Designing a nanobody against an Arm DNA-binding domain-containing protein from Pseudomonadota

Target sequence: MQCARPHRKNRRISISDAQGLYLLVKPNGTKLWRLKYRFGGKETALSFGAYPEVSLINARRARESAREELRNGQDPSLTRQQKRAEAVRTSI

Starting nanobody, numbered sequentially along its chain: EVQLVESGGGLVQTGDSLRLSCAASGSISSSSDMAWFRQAPGKQRELVARVGSRGSPEYADFAKVRFTISRDTAKQTVYLQMSSLRPEDTAVYYCAVYDDFDLYWGQGTQVTVSS

Predicted complex (target, then binder):
Amino acid sequence: MQCARPHRKNRRISISDAQGLYLLVKPNGTKLWRLKYRFGGKETALSFGAYPEVSLINARRARESAREELRNGQDPSLTRQQKRAEAVRTSI
Amino acid sequence: EVQLVESGGGLVQTGDSLRLSCAASGSISSSSDMAWFRQAPGKQRELVARVGSRGSPEYADFAKVRFTISRDTAKQTVYLQMSSLRPEDTAVYYCAVYDDFDLYWGQGTQVTVSS
């Protein structure tokens, strides 16, 4: 019986697209679109939702939206939090 | 990793000129943008001007006439020449570099314009 080695690694099994976009494959098989970016020197990651519900084309569009926000000095994570809060507020 | 050092801020009178400088340490790509933003007390940080390694600079409307951005790509340095300064130009001026999906900020330099 072979014991599983204890690994500190939550190894992301990823399928990289260009320019920081990747799929994070979790141990349970869930696949999440992620964008690695840096704001004010701090590296972080932004989630765009799950594959295949979010297509590669739509993940790339979300990446380009985040690119423009960064170029204008805005943190894409905060912008998306604000849009979600506004959408909740305007629901009837 | 990129570090940015601004200089040239200070206290000046209405109508004066100032030149801000910002040098980036570390490698930035040839496709990077360098920019100036400003933040007055109680206001959001706003773009003043932006320039890539090629192409025309972009300016905020308030800056188009009185401010000039320029860049020395070999020195990785961006400049902001400010003319005809007004009290409403009083703010902390921040240098920024946008390099791929990495945005870096300087610590800022204070510009204060008295009447």

All structures and changes in binding described here were predicted by computer, and none was measured in an experiment.

Variant 1. The swap Y98N replaced a tyrosine in the nanobody's CDR3 loop that lay against Leu70 and Arg71 in a helix of the target. The calculation strongly disfavored it, and the starting design remained the parent sequence. The variant could not be placed on the target with confidence. A leucine and the carbon stem of an arginine offer a largely nonpolar surface, which a short, polar asparagine probably covered poorly.

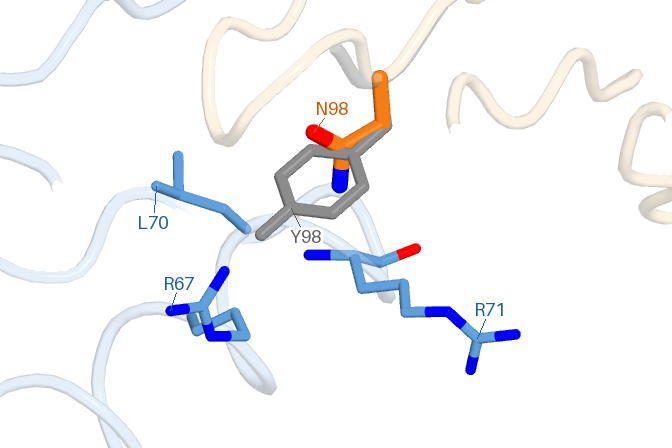
Y98N overlaid on the parent's pose near target Leu70 and Arg71, with the old side chain gray, the new one orange and target residues blue. Each close-up shows one of several predicted models, with close polar atoms joined by dashes; the discussion ignores those that don't recur across predictions.

Variant 2. L103D/Y104L changed neighboring CDR3 residues. Leu103 had made backbone hydrogen bonds with the target's Arg38 and Gly40 and touched its Phe39 and Gly73, while Tyr104 had hydrogen-bonded to target Arg38 and rested against that residue and Gly41. This pair was heavily disfavored, and no reliable binding geometry emerged. Putting a carboxylate beside a phenylalanine ring may have been costly, as may removing the tyrosine, but the effects could not be separated.

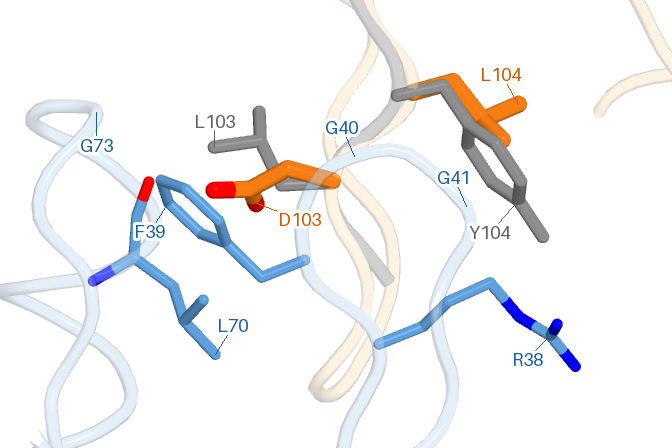
L103D/Y104L overlaid on the parent's pose, with target Arg38, Phe39, Gly40 and Gly41.

Variant 3. R50S shortened a CDR2 arginine that lay against the target's Arg71 and hydrogen-bonded to its backbone, an arrangement that brought like charges close together. The swap was disfavored by a wide margin, leaving the position of the nanobody uncertain. Serine removed the charge but lacked the reach of arginine. The hydrogen bond and close fit were apparently worth more than any relief from repulsion.

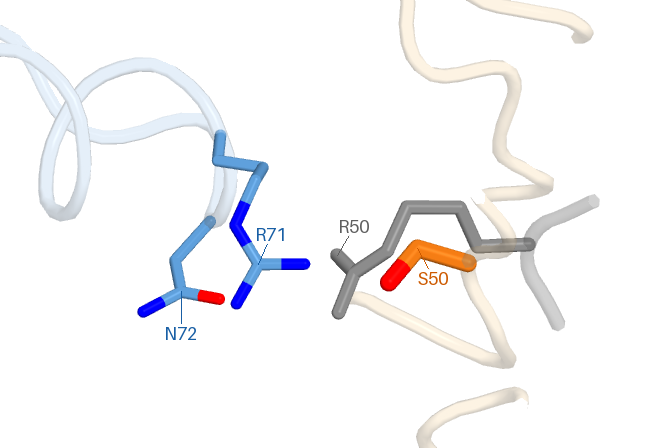
R50S shown with target Arg71 and Asn72.

Variant 4. D102S/L103V altered the CDR3 stretch that ran alongside a target strand. Asp102 had leaned on the target's Arg38 and formed a salt bridge with it, and Leu103 had bonded to the target backbone and touched Phe39 and Gly73. The calculation favored this variant, which became the parent sequence. Ser102 still touched target Arg38, without the salt bridge. Val103 kept the backbone bonds and the contact with target Phe39, and met Leu70 in place of Gly73. Nearby, the nanobody's Tyr104 lost its hydrogen bond to target Arg38 and its contact with Gly41. Valine is well suited to an extended backbone and may have steadied the pairing with the strand, although neither swap was tested alone. The salt bridge was evidently dispensable in this setting.

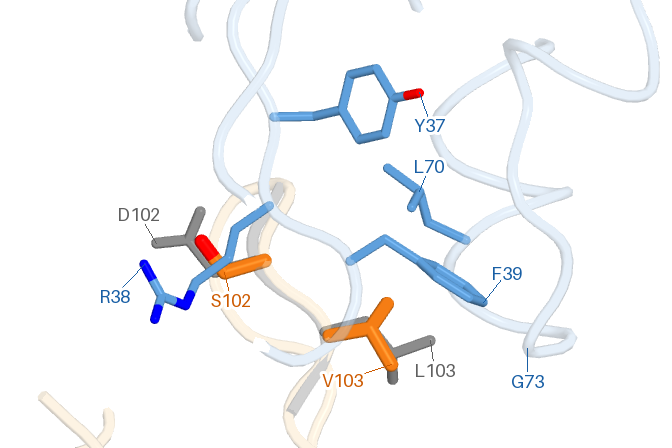
D102S/L103V shown with target Arg38, Phe39, Leu70 and Gly73.

Variant 5. F101Y added a hydroxyl to a CDR3 phenylalanine that nestled among the target's Gln19, Leu35, Tyr37, Arg63, Arg67 and Leu70 and made a backbone hydrogen bond with its Arg38. Small as the change was, the calculation strongly disfavored it. No dependable pose was found. The ring seemed to occupy a snug pocket between the target's strands and helix, where a hydroxyl may have lacked either room or a hydrogen-bonding partner.

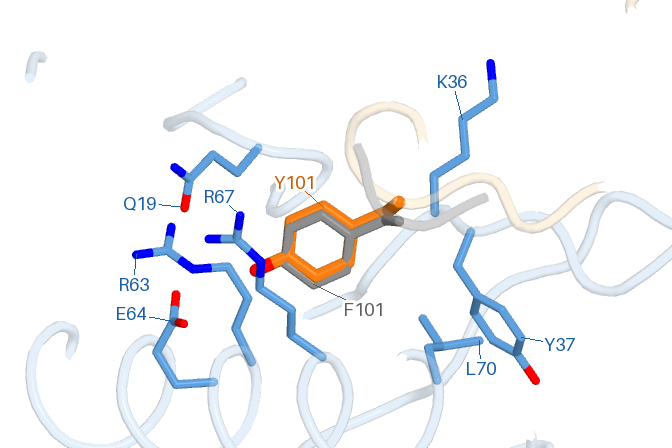
F101Y shown with target Gln19, Tyr37, Arg63, Arg67 and Leu70.

Variant 6. D33N/F101L neutralized a CDR1 aspartate that formed a salt bridge with the target's Arg71, and put leucine in place of the ring in the target's pocket. The combination was sharply disfavored. Asn33 made no lasting contact with the target. Leu101 kept the backbone bond and touched target Leu35, Tyr37 and Arg67, but no longer reached Gln19, Arg63 or Leu70. A salt bridge gained between the nanobody's Asp100 and target Arg67 did not compensate. Both the missing charge and the underfilled pocket could have contributed.

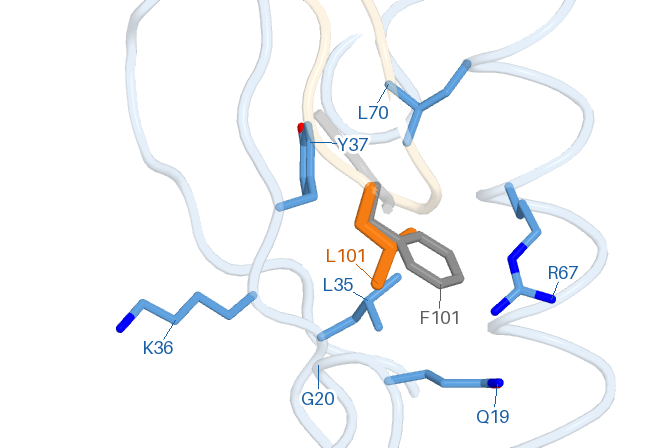
F101L shown with target Gln19, Leu35, Tyr37, Arg67 and Leu70.

Variant 7. Y98V put a small, branched hydrocarbon in place of the CDR3 tyrosine that covered target Leu70 and Arg71. The calculation was essentially indifferent, so the parent sequence was kept. Val98 touched target Arg71 but not Leu70, and salt bridges were gained from the nanobody's Glu58 to target Arg71 and from its Asp100 to target Arg67. An aromatic ring was therefore not required here. The contrast with asparagine suggested that nonpolar character mattered more, though that swap had been made in an earlier parent and the added salt bridges may have offset a loss.

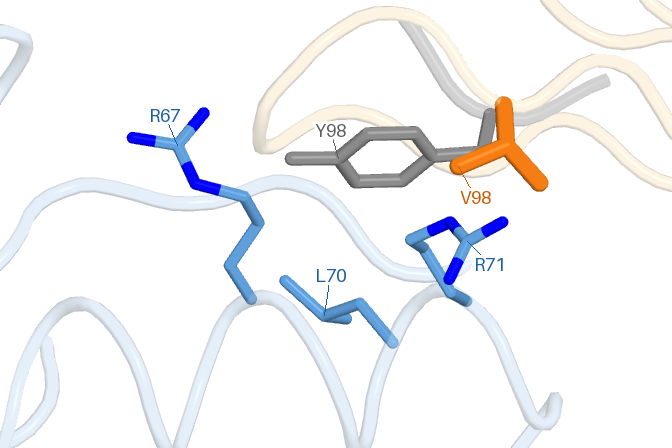
Y98V shown with target Arg67, Leu70 and Arg71.

Variant 8. S31D introduced a negative charge at a CDR1 serine that had no persistent contact with the target. The variant was neither favored nor disfavored, and the swap was not carried forward. Asp31 likewise found no partner. Although the target site was rich in arginine, an extra acidic group apparently achieved little when none lay within reach.

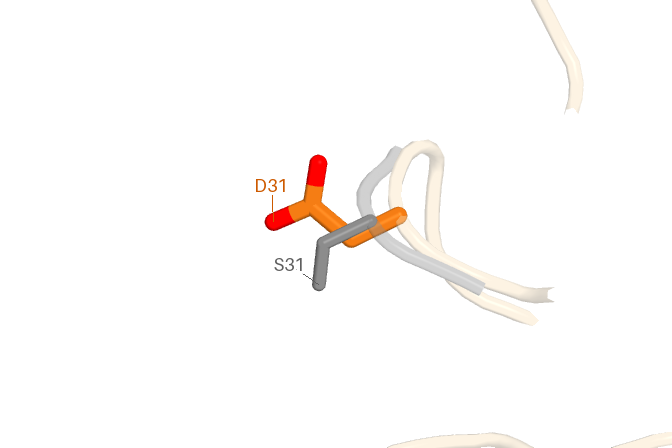
S31D, with no target residue near enough to be drawn.

Variant 9. D33L/Y98A changed the CDR1 aspartate that paired with target Arg71 and the CDR3 tyrosine that lay over target Leu70 and Arg71. The calculation came out strongly against it and gave no trustworthy placement. Leucine cannot form a salt bridge, and alanine offers very little surface. Together they probably left the target's Arg71 poorly held, though the share of each swap was unknown.

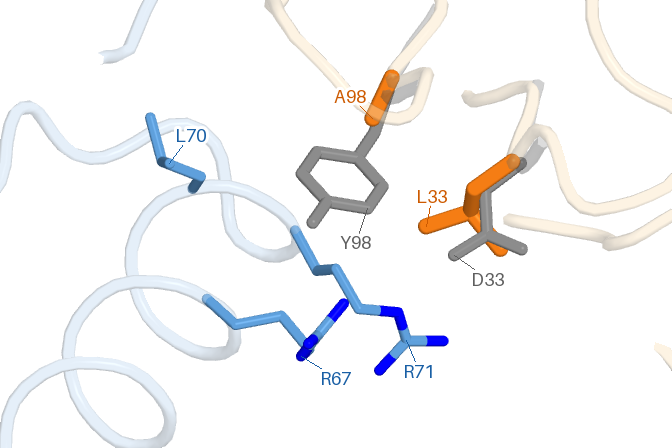
D33L/Y98A overlaid on the parent's pose, with target Arg67, Leu70 and Arg71.

Variant 10. F101S/S102W moved bulk along CDR3, taking the ring from the position that filled the target's pocket and placing a larger one where serine touched target Arg38. This variant was also heavily disfavored, with no well-defined complex. Serine would have left the pocket mostly empty. Adjacent side chains in an extended strand point in opposite directions, so tryptophan was unlikely to refill it and may have caused crowding of its own.

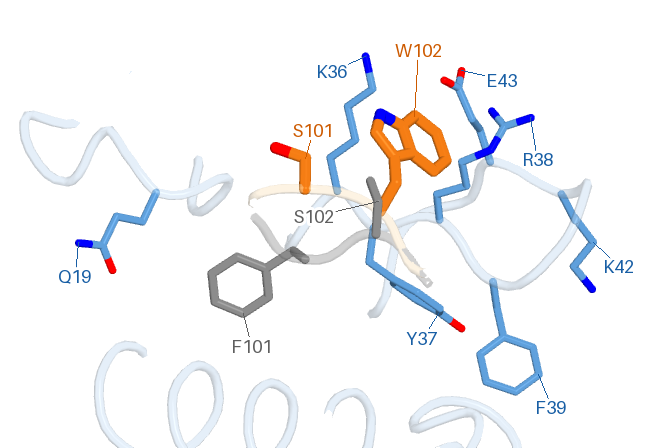
F101S/S102W overlaid on the parent's pose, with target Gln19, Tyr37, Arg38 and Phe39.

Variant 11. R50P/V103S combined a CDR2 swap with one in CDR3. In the parent sequence, Arg50 hydrogen-bonded to the target's Asn72 and the backbone of its Arg71, while Val103 touched target Phe39 and Leu70 and bonded to the backbone of Arg38 and Gly40. The pair was disfavored by a large margin, and the nanobody's placement became unreliable. Proline cannot donate hydrogen bonds and may distort a strand, and serine gives up the nonpolar surface of valine. Either could have explained the result.

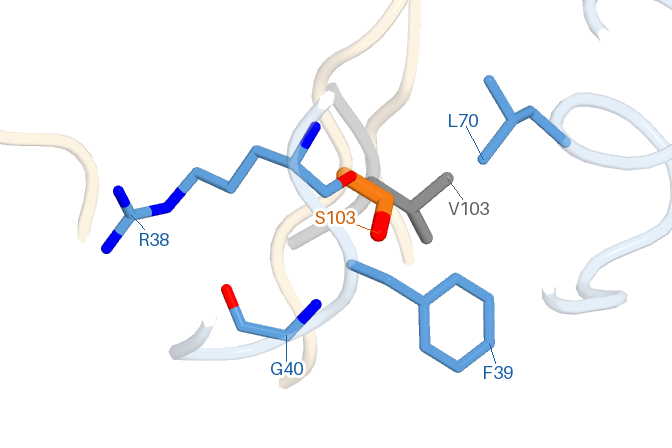
V103S overlaid on the parent's pose, with target Arg38, Phe39, Gly40 and Leu70.

Variant 12. Y98F/F101I removed the hydroxyl from the CDR3 ring lying on target Leu70 and Arg71, and replaced the pocket-filling phenylalanine with isoleucine. The calculation disfavored it, though less severely than the other variants that changed Phe101. Phe98 preserved the tyrosine's contacts. Ile101 retained the backbone bond and touched target Leu35, Tyr37, Arg67 and Leu70, but fell short of Gln19 and Arg63. Elsewhere in the nanobody, Asp100 gained a hydrogen bond to target Arg67 involving the backbone, and Arg50 lost its bond to target Asn72. Incomplete filling of the pocket seemed the likelier cause, but neither swap was isolated.

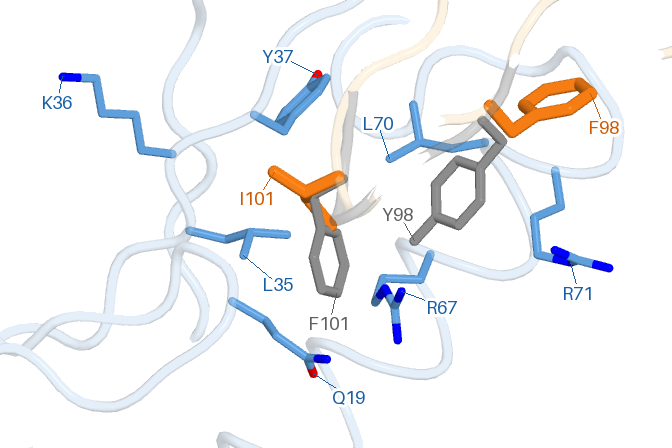
Y98F/F101I shown with target Gln19, Leu35, Tyr37, Arg67, Leu70 and Arg71.

Variant 13. Y98E placed an acid where the CDR3 tyrosine met target Leu70 and Arg71, with target Arg67 also nearby. It was strongly disfavored, and no convincing pose resulted. Despite the neighboring positive charges, this position appeared to call for nonpolar contact. Stripping water from a carboxylate next to a leucine may have cost more than any ion pair could repay.

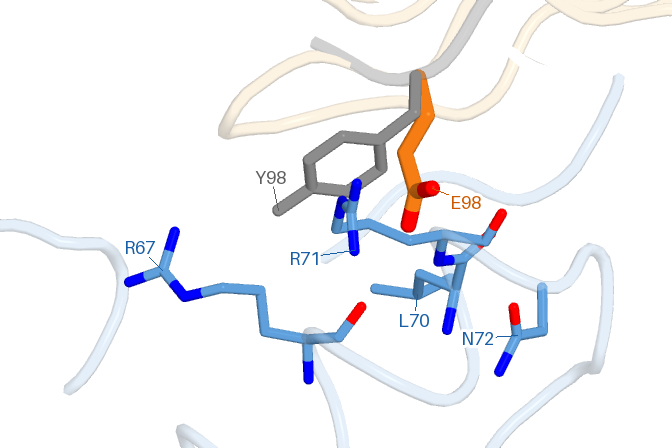
Y98E overlaid on the parent's pose, with target Arg67, Leu70, Arg71 and Asn72.

Variant 14. D33E lengthened by a methylene group the CDR1 side chain that formed a salt bridge with target Arg71. This swap was favored by the calculation and joined D102S/L103V in the parent sequence. Glu33 made the same salt bridge, so the contacts alone did not explain the gain. The longer, more flexible side chain may have met the arginine at a better distance or angle.

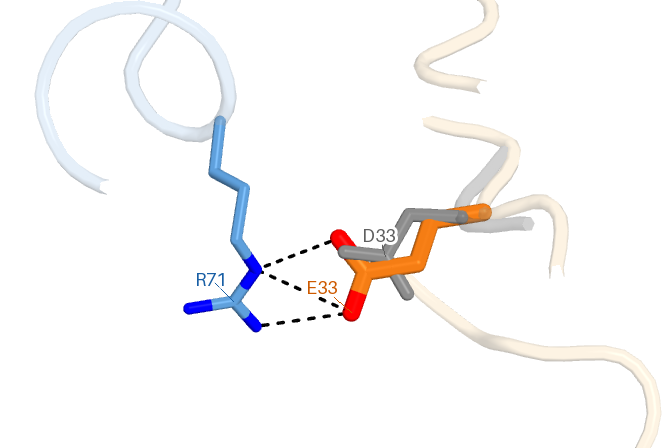
D33E shown with target Arg71.

Variant 15. R50E reversed the charge of the CDR2 arginine, which sat close to the target's positively charged Arg71 and hydrogen-bonded to its backbone and to target Asn72. The calculation strongly disfavored the reversal and could not settle on a binding geometry. As with serine, removing the apparent repulsion brought no benefit. Arginine probably served here as a long hydrogen-bond donor, a role that glutamate could not fill, and the new acid may also have repelled the nanobody's own Glu33.

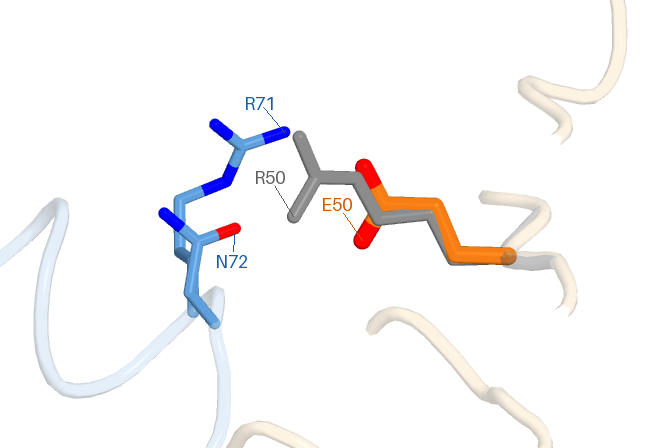
R50E overlaid on the parent's pose, with target Arg71 and Asn72.

Variant 16. Y98S/S102T shrank the CDR3 tyrosine that covered target Leu70 and Arg71 and added a methyl group to the serine beside target Arg38. The variant was heavily disfavored, without a credible pose, and the parent sequence stood. A small polar residue at position 98 fitted the pattern seen with asparagine and glutamate, although a contribution from threonine could not be excluded.

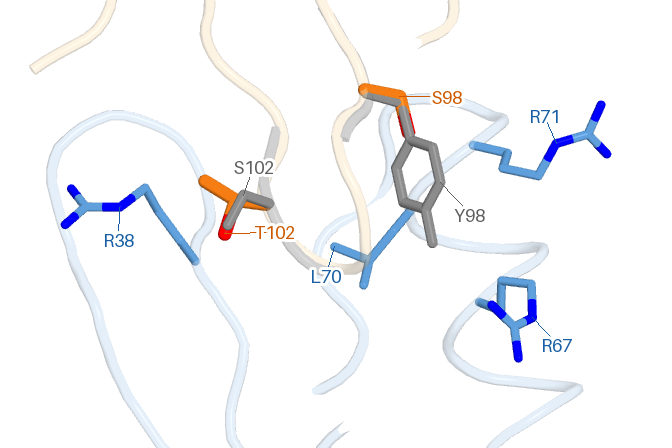
Y98S/S102T overlaid on the parent's pose, with target Arg38, Arg67, Leu70 and Arg71.

The best design overall was variant 14, carrying D33E/D102S/L103V. The calculation favored it greatly over the starting nanobody, and its predicted interface was moderately confident.

Final sequence: EVQLVESGGGLVQTGDSLRLSCAASGSISSSSEMAWFRQAPGKQRELVARVGSRGSPEYADFAKVRFTISRDTAKQTVYLQMSSLRPEDTAVYYCAVYDDFSVYWGQGTQVTVSS

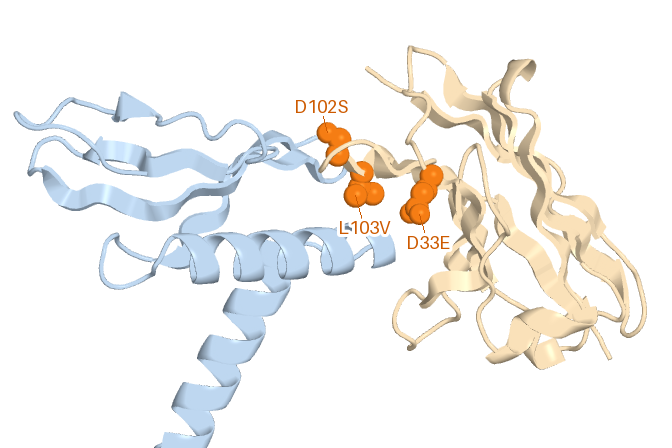
The whole final complex, with the target pale blue, the nanobody pale orange and the side chains that differ from the start as orange spheres.

The predictions favored a binder that filled the target's pocket around Leu35, Tyr37, Arg67 and Leu70 with phenylalanine at position 101. Next to it, CDR3 paired with the target backbone at Arg38 and Gly40, and serine at 102 with valine at 103 was the preferred combination. The nanobody's framework residues Phe37 and Trp105 added contacts around target Gly73 and were never varied. The target's Arg71 was best served by an acid at binder position 33, preferably glutamate, together with arginine at 50 and a hydrophobic side chain at 98, where tyrosine and valine fared alike.

The changes to avoid, according to the predictions, were any tested replacement of Phe101 or Arg50 and a polar or very small residue at 98. Variants that lost the charge at 33 or put a polar residue at 103 were also disfavored, though each carried a second swap. Simply adding acids to face this arginine-rich target brought no predicted gain: shape, nonpolar contact and the exact placement of each charge appeared to count for more.